# Nanobody mutations against a GntR family regulator

The target is a GntR family transcriptional regulator from Erysipelotrichaceae.

Target sequence: MFSIKTQSRIPIFEQLKKQILEYISAGVLHGDDQLPSVRMLASSLGINPNTVAKAYQELEAKHIIYKVQGKGCFICPDHIDVLIREEKLSQFDDCVRDMKRHSIAADELEGRIRRIYREEDQHA

Starting nanobody, numbered sequentially along the chain: EVQLVESGGGLVQAGGSLRLFCAASGFTLSDSDTAWLRQAPGKRREWVALINVGGATLYADSVKDRFTISRDNAKNTVSLQMNSLKPEDTAIYFCARILPGGKALWGQGTQVTVSS

Here is the predicted structure of the unmutated complex.
């Protein structure tokens, strides 16, 4: 399911993409599973259908999902782990570019990475 | 102990109804997304219904308009009302708590058998 933070700097369509990748990684969605329709997901979340469509179009461009005309969108079954990893790294790069635009130093980002990796050991 | 326990499964005739329950212990269900999935014999597990933190719901096309997911925060449960059941709905039904980092907590499952 898709939880949206309207006050986040992250655009809503990027949040949707991230959550779809999380569901695939968690084993809730698998290759060839059908995603909710654009209209159903938009209605459920109370957001513009064009925002959902943009998220799906971008996932399709990265070969994470595929479209079957008249039936909808489905999770690609081939090499999905590699494609998810590449998409997550691409999203990280975009975040870093944005932080660079706001004059956040690379050394600060490196320090935050190390701190966060230490915290993950505490959440077992 | 953190766990999910499904219940309410059984044998029912086609056209009948069942209500499944997913009870959480050791954590609050409303703090995360909850999904119902099912696994039919010889098939992989597939998603059926989802409810998010805010209460918004989604359904797979195969069960839309027949199944209803809901959450009872006071009882810390999620339920799945299944109406107009068909033999192809026969499966083990699982609830899952979706966690950050691409992880999930799974229940043990409850068997639903729909006879013709």
């Amino acid at each position: 399911m898709f939880s949206i933070k309207t006050q986040s700097r992250i655009p809503i369509f990027e949040q949707l993409k991230k959550q779809i990748l999380e569901y695939i990684s968690a084993g809730v969605l698998h290759g060839d599973d059908q995603l909710p329709s654009v209209r159903m997901l938009a209605s459920s979340l109370g957001i513009n259908p064009n925002t959902v469509a943009k998220a799906y179009q971008e996932l399709e461009a990265k070969h994470i999902i595929y479209k079957v005309q008249g039936k909808g969108c489905f999770i690609c079954p081939d090499h999905i782990d590699v494609l998810i990893r590449e998409e997550k790294l691409s999203q990280f790069d975009d975040c870093v570019r944005d932080m660079k635009r706001h004059s956040i130093a690379a050394d600060e980002l490196e320090g935050r990475i190390r701190r966060i990796y230490r915290e993950e050991d505490q959440h077992a | 102990e953190v766990q999910l326990v499904e219940s309410g499964g059984g044998l029912v005739q086609a056209g009948g109804s069942l209500r499944l329950f997913c009870a959480a212990s050791g954590f609050t269900l409303s703090d995360s997304d909850t999904a119902w999935l099912r696994q039919a014999p010889g098939k992989r597990r597939e998603w059926v219904a989802l409810i998010n933190v805010g209460g918004a719901t989604l359904y797979a096309d195969s069960v839309k308009d027949r199944f209803t997911i809901s959450r009872d925060n006071a009882k810390n449960t999620v339920s799945l009302q299944m109406n107009s059941l068909k033999p192809e709905d026969t499966a083990i039904y699982f609830c899952a708590r979706i966690l950050p980092g691409g992880k999930a907590l799974w229940g043990q499952g409850t068997q639903v058998t729909v006879s013709s």

All structures and binding outcomes here are predictions, with no experimental measurements behind them.

## 1. L99F

The binder's L99, in CDR3, only grazes target E22. L99F leaves predicted binding essentially unchanged, so the starting design remains the template. The ring is just as peripheral, and binder G102 loses its backbone hydrogen bond to E22 without evident cost.

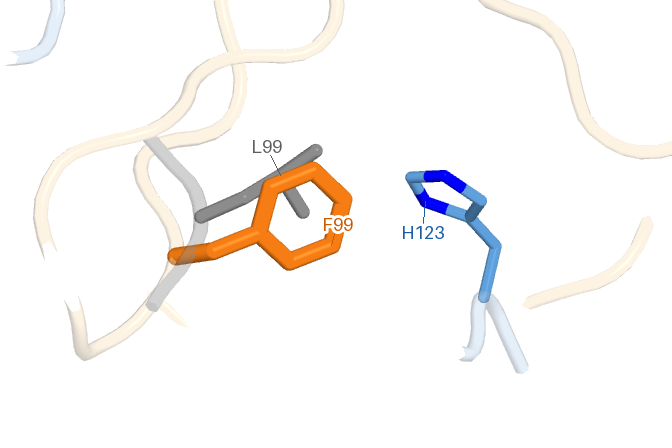
L99F near target H123, with the old side chain gray, the new one orange and the target blue. In every panel, a dashed line is a polar contact in that particular model; only those that persist from model to model count as bonds in the text.

## 2. L50Y, T57S, G101R

In CDR2, L50 rests against target M1 and Y23, and T57's backbone hydrogen-bonds to target S44. In CDR3, G101's backbone bonds to target E22. These mutations leave the binder's predicted hold tighter, and the mutant becomes the template. Y50 adds hydrogen bonds to Y23 and the M1 backbone, S57 only brushes S44, and R101 keeps the E22 bond. No single mutation can be credited.

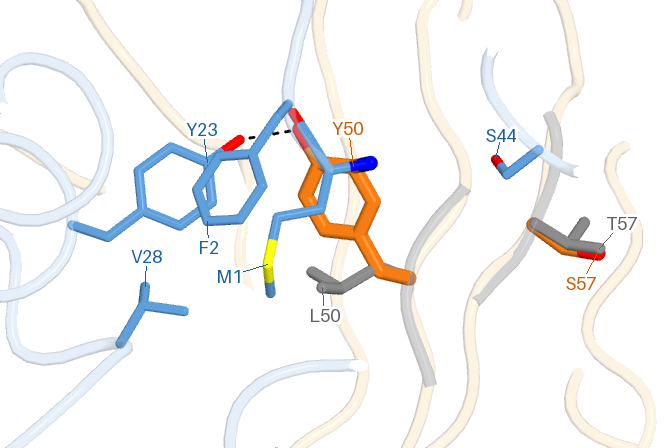
L50Y and T57S with target M1, F2, Y23, V28 and S44.

## 3. Y50L, L58I, R101G

Positions 50 and 101 revert, while CDR2's L58, lying against target M1, P36, M40, L41 and S44, becomes isoleucine. With these mutations, the binder is expected to bind about equally well, and the template stays. L50 lacks the tyrosine's hydrogen bonds, G101 still bonds to E22, and I58 touches target F2, P36 and L41. Tyrosine and arginine seem dispensable, though I58 could be compensating.

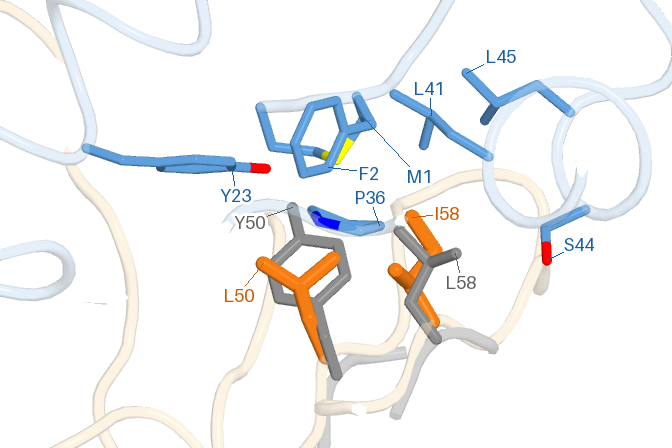
L58I and Y50L with target residues including M1, Y23, P36 and L41.

## 4. G102P

CDR3's G102 hydrogen-bonds through its backbone to target E22 and A26. G102P greatly weakens predicted binding and is discarded. The mutant cannot be placed reliably on the target. Proline has no amide hydrogen and restricts the backbone, so it probably disrupts the loop's shape and bonding.

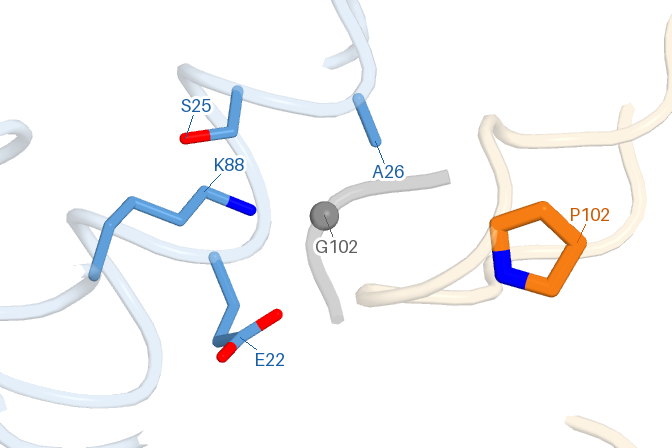
G102P, overlaid on the template's pose, with target E22, S25, A26 and K88.

## 5. R101S

The binder's R101 bonds to target E22 through its backbone. R101S leaves the modelled hold much looser, so R101 stays. S101 makes no lasting contact, and the hydrogen bonds from binder G102 to E22 and binder D61 to target Q34 disappear. The loop may shift, but the contacts do not explain why serine fares so much worse than glycine.

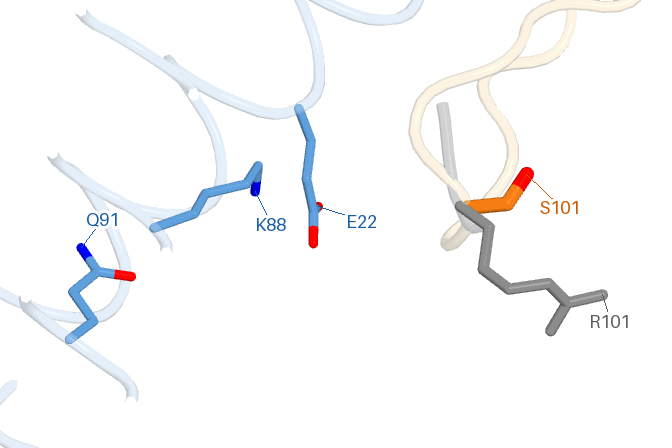
R101S with target E22, K88 and Q91.

## 6. Y50I

The binder's Y50 both touches and hydrogen-bonds to target M1 and Y23. If Y50I is made, the binder is predicted to bind better, and this mutant becomes the template. I50 keeps only the Y23 contact, while binder D33 now touches M1 and bonds to its backbone. A compact hydrophobic side chain may let the target's N-terminus settle against CDR1.

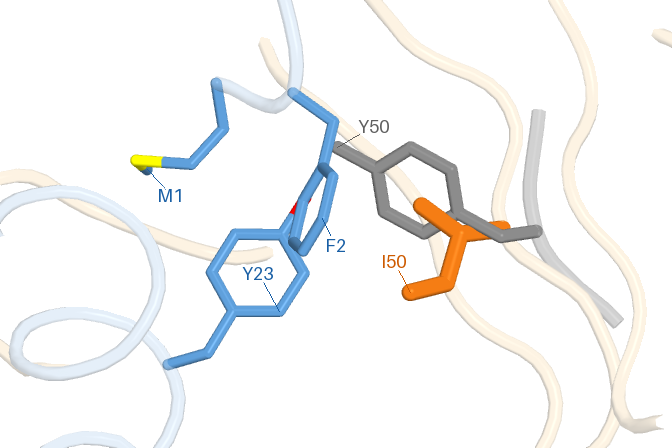
Y50I with target M1, F2 and Y23.

## 7. A35V, I50V, S57P

CDR1's A35 scarcely reaches target V28, I50 leans on target Y23, and S57's backbone bonds to target S44. The combination leaves computed binding about level and is not kept. V35 meets V28, V50 trades Y23 for target M1, and P57 retains the S44 bond. Binder D33 loses M1, so gains and losses may cancel.

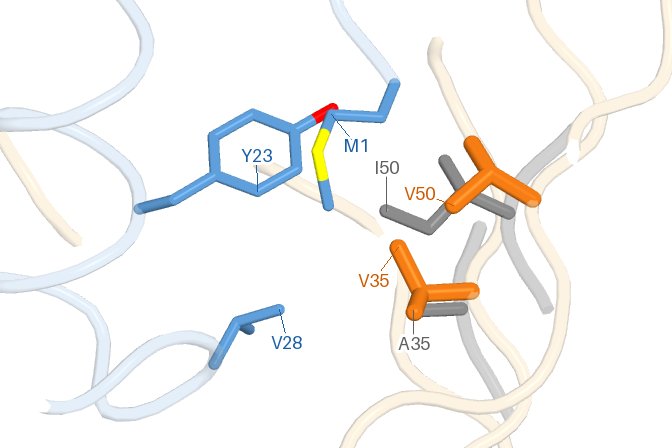
I50V and A35V with target M1, Y23 and V28.

## 8. K103R

CDR3's K103 makes only glancing contact with target A26. K103R leaves the predicted hold much as it was, and the template stands. Arginine preserves the charge and reaches A26 no better, suggesting a position at the interface's edge.

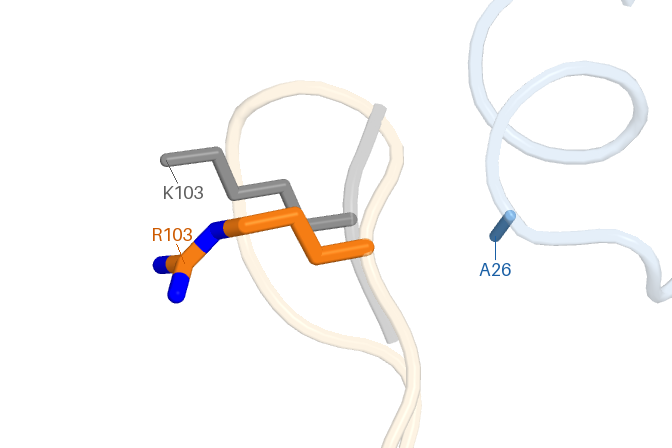
K103R with target A26.

## 9. L58F

The binder's L58 now sits among target F2, P36, M40, L41 and S44. With L58F, the binder is expected to bind better, making this the new template. F58 gives up M40 but reaches target L45, and binder A56 comes against S44. The larger ring probably fills this mostly hydrophobic patch more completely.

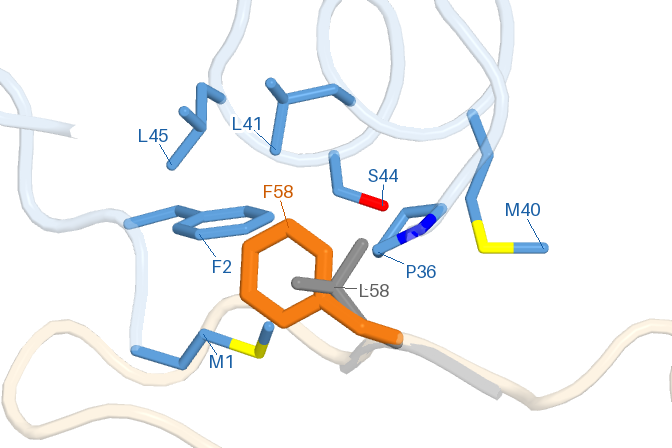
L58F with target residues including F2, P36, L41, S44 and L45.

## 10. S57H

The binder's S57 contacts target S44 through a backbone hydrogen bond. S57H makes no clear difference to predicted binding, so serine stays. Histidine keeps the bond, as proline did, and binder F58 additionally touches target M1. A contact through the main chain likely explains this tolerance.

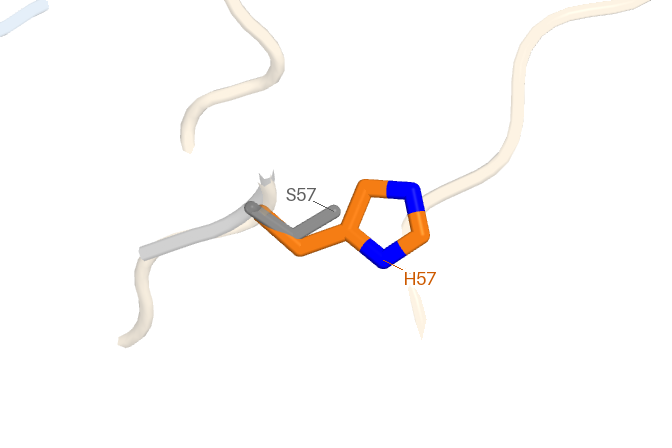
Close-up of S57H, with no target residue near enough to draw.

## 11. D33E, A56D, F58N

The binder's D33 hydrogen-bonds to target Y23 and the M1 backbone, A56 touches target S44, and F58 covers the hydrophobic patch. These mutations loosen the predicted hold and are dropped. E33 keeps Y23 but loses M1, and D56 still touches S44. N58 meets M1 and P36 and bonds to S44, but abandons target F2, L41 and L45. Lost hydrophobic burial plausibly contributes, though it is not isolated here.

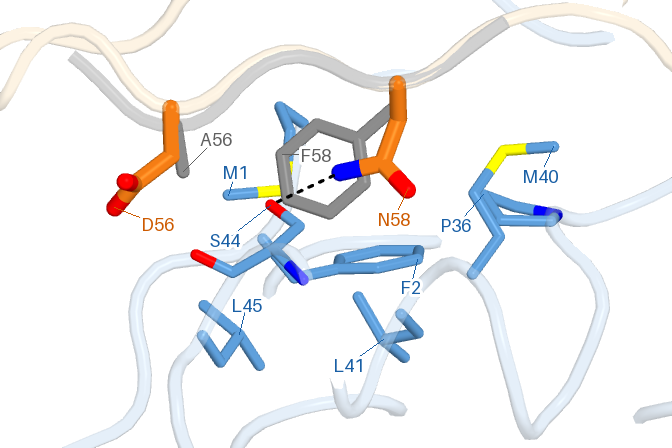
F58N and A56D with target residues including M1, P36, L41 and S44.

## 12. F58G

The binder's F58 contacts target F2, P36, L41, S44 and L45. With F58G, the binder is expected to bind worse, so phenylalanine stays. Glycine merely skims target M1, and binder A56 loses S44. Binder W47 and N52 gain contacts at the target's N-terminus, but these apparently cannot replace the ring.

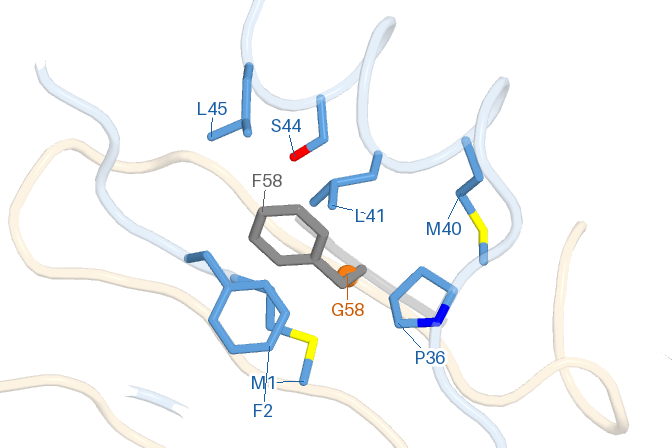
F58G with target residues including F2, P36, L41 and L45.

## 13. D33V, G102Y, A104L

The binder's D33 bonds to target M1 and Y23, G102 bonds to target E22 and A26, and CDR3's A104 touches A26. Together, the mutations sharply weaken predicted binding, and the template is retained. V33 cannot form side-chain hydrogen bonds, Y102 lies against E22 and target S25 without glycine's backbone bonds, and L104 still touches A26. Lost bonding at either 33 or 102 could be responsible.

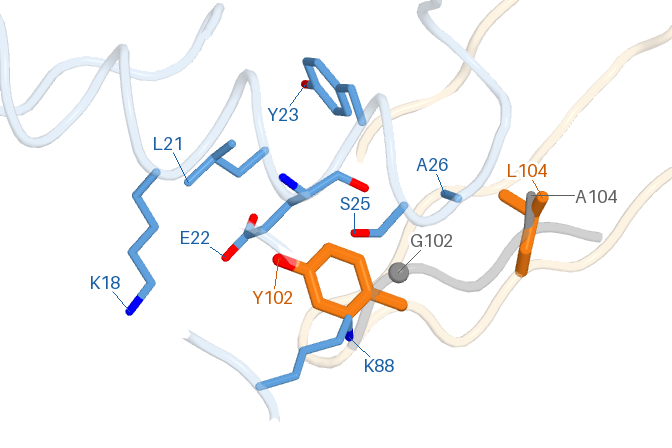
G102Y and A104L with target residues including E22, S25, A26 and K88.

## 14. Y59R, I98R, G102S

CDR2's Y59 touches target M40, CDR3's I98 lies against target Y23 and V28, and G102 bonds to target E22 and A26. This mutant's modelled hold is looser, and it is set aside. R59 nearly loses M40, R98 forms a salt bridge with E22 but leaves V28, and S102 keeps only the A26 bond. The salt bridge seems insufficient to offset the combined losses.

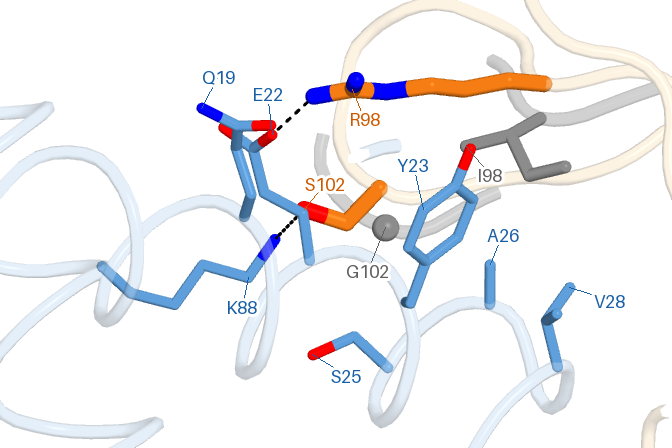
G102S and I98R with target residues including E22, Y23, A26 and V28.

## 15. R101G

In this template, R101's backbone bonds to target E22 and K88. If R101G is made, the binder is predicted to bind about equally well, and R101 is kept. Glycine loses K88 but retains E22. Since serine lost that E22 bond, backbone placement probably matters more than positive charge.

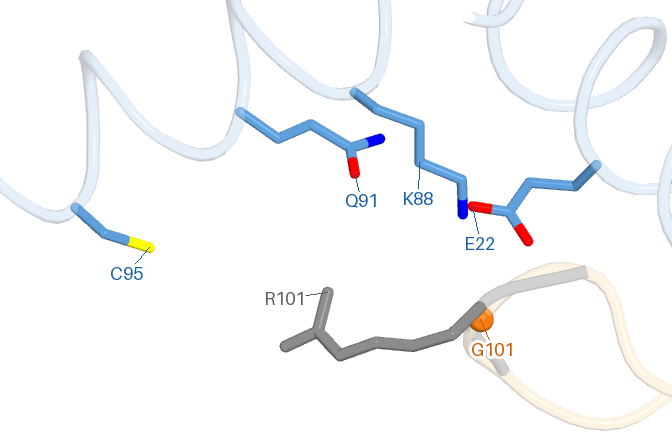
R101G with target E22, K88, Q91 and C95.

## 16. D33S, I98T, P100F

The binder's D33 bonds to target M1 and Y23, I98 touches Y23 and target V28, and CDR3's P100 grazes target E22. The combination greatly weakens computed binding and is not adopted. S33 preserves the hydrogen bonds, but T98 loses V28 and F100 finds no stable partner. Reduced hydrophobic contact or a loop less constrained without proline may contribute.

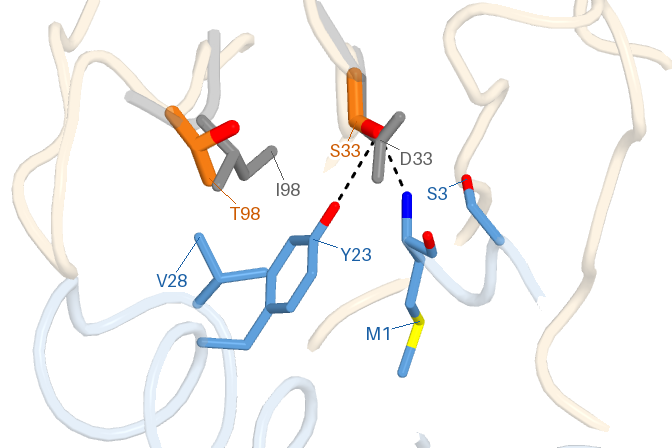
D33S and I98T with target M1, S3, Y23 and V28.

## 17. D33Y, A56P, G102R

The binder's D33 bonds to target M1 and Y23, A56 touches target S44, and G102 bonds to target E22 and A26. These mutations leave the predicted hold far looser, and the template stands. No dependable pose emerges, so contacts cannot identify the cause, although every mutant replacing G102 has lost ground.

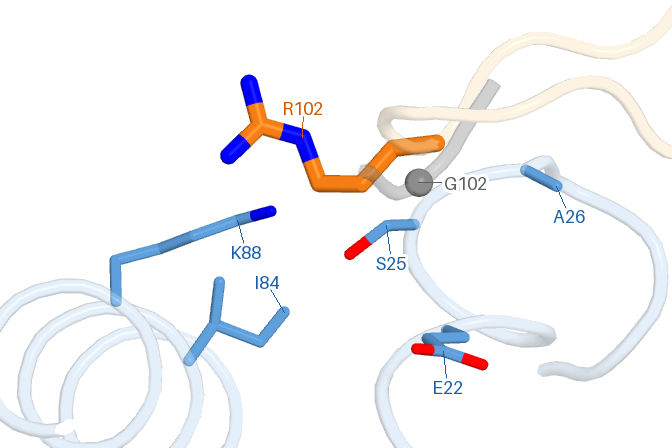
G102R with target E22, S25, A26, I84 and K88.

## The resulting design

The best design is mutant 9, carrying L50I, T57S, L58F and G101R. It is predicted to bind far better than the starting nanobody, with a confidently modelled interface.

Final sequence: EVQLVESGGGLVQAGGSLRLFCAASGFTLSDSDTAWLRQAPGKRREWVAIINVGGASFYADSVKDRFTISRDNAKNTVSLQMNSLKPEDTAIYFCARILPRGKALWGQGTQVTVSS

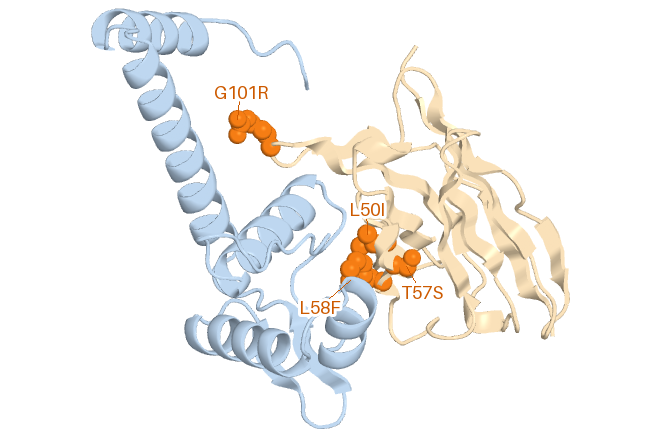
The final complex, with the target pale blue, the binder pale orange and side chains differing from the start as orange spheres.

## What this target wants

The predictions favor a large hydrophobic side chain at binder position 58, with phenylalanine covering target F2, P36, L41 and L45. At binder position 50, beside target M1 and Y23, they favor isoleucine over tyrosine despite the forfeited hydrogen bonds.

They also favor keeping binder D33 for its bonds to target M1 and Y23, I98 against target Y23 and V28, and G102 for backbone bonding to target E22 and A26. Apart from G102P, that evidence comes from combined mutations. The unmutated framework contributes too: L37 and W106 touch target V28, W47 touches target L29 and P36, and R44 forms a salt bridge with the target's D33.

Binder positions 57, 99 and 103 tolerate the substitutions tried, and 101 accepts arginine or glycine. The predictions argue against serine at 101, proline and probably other replacements at 102, and glycine or, less certainly, a small polar residue at 58.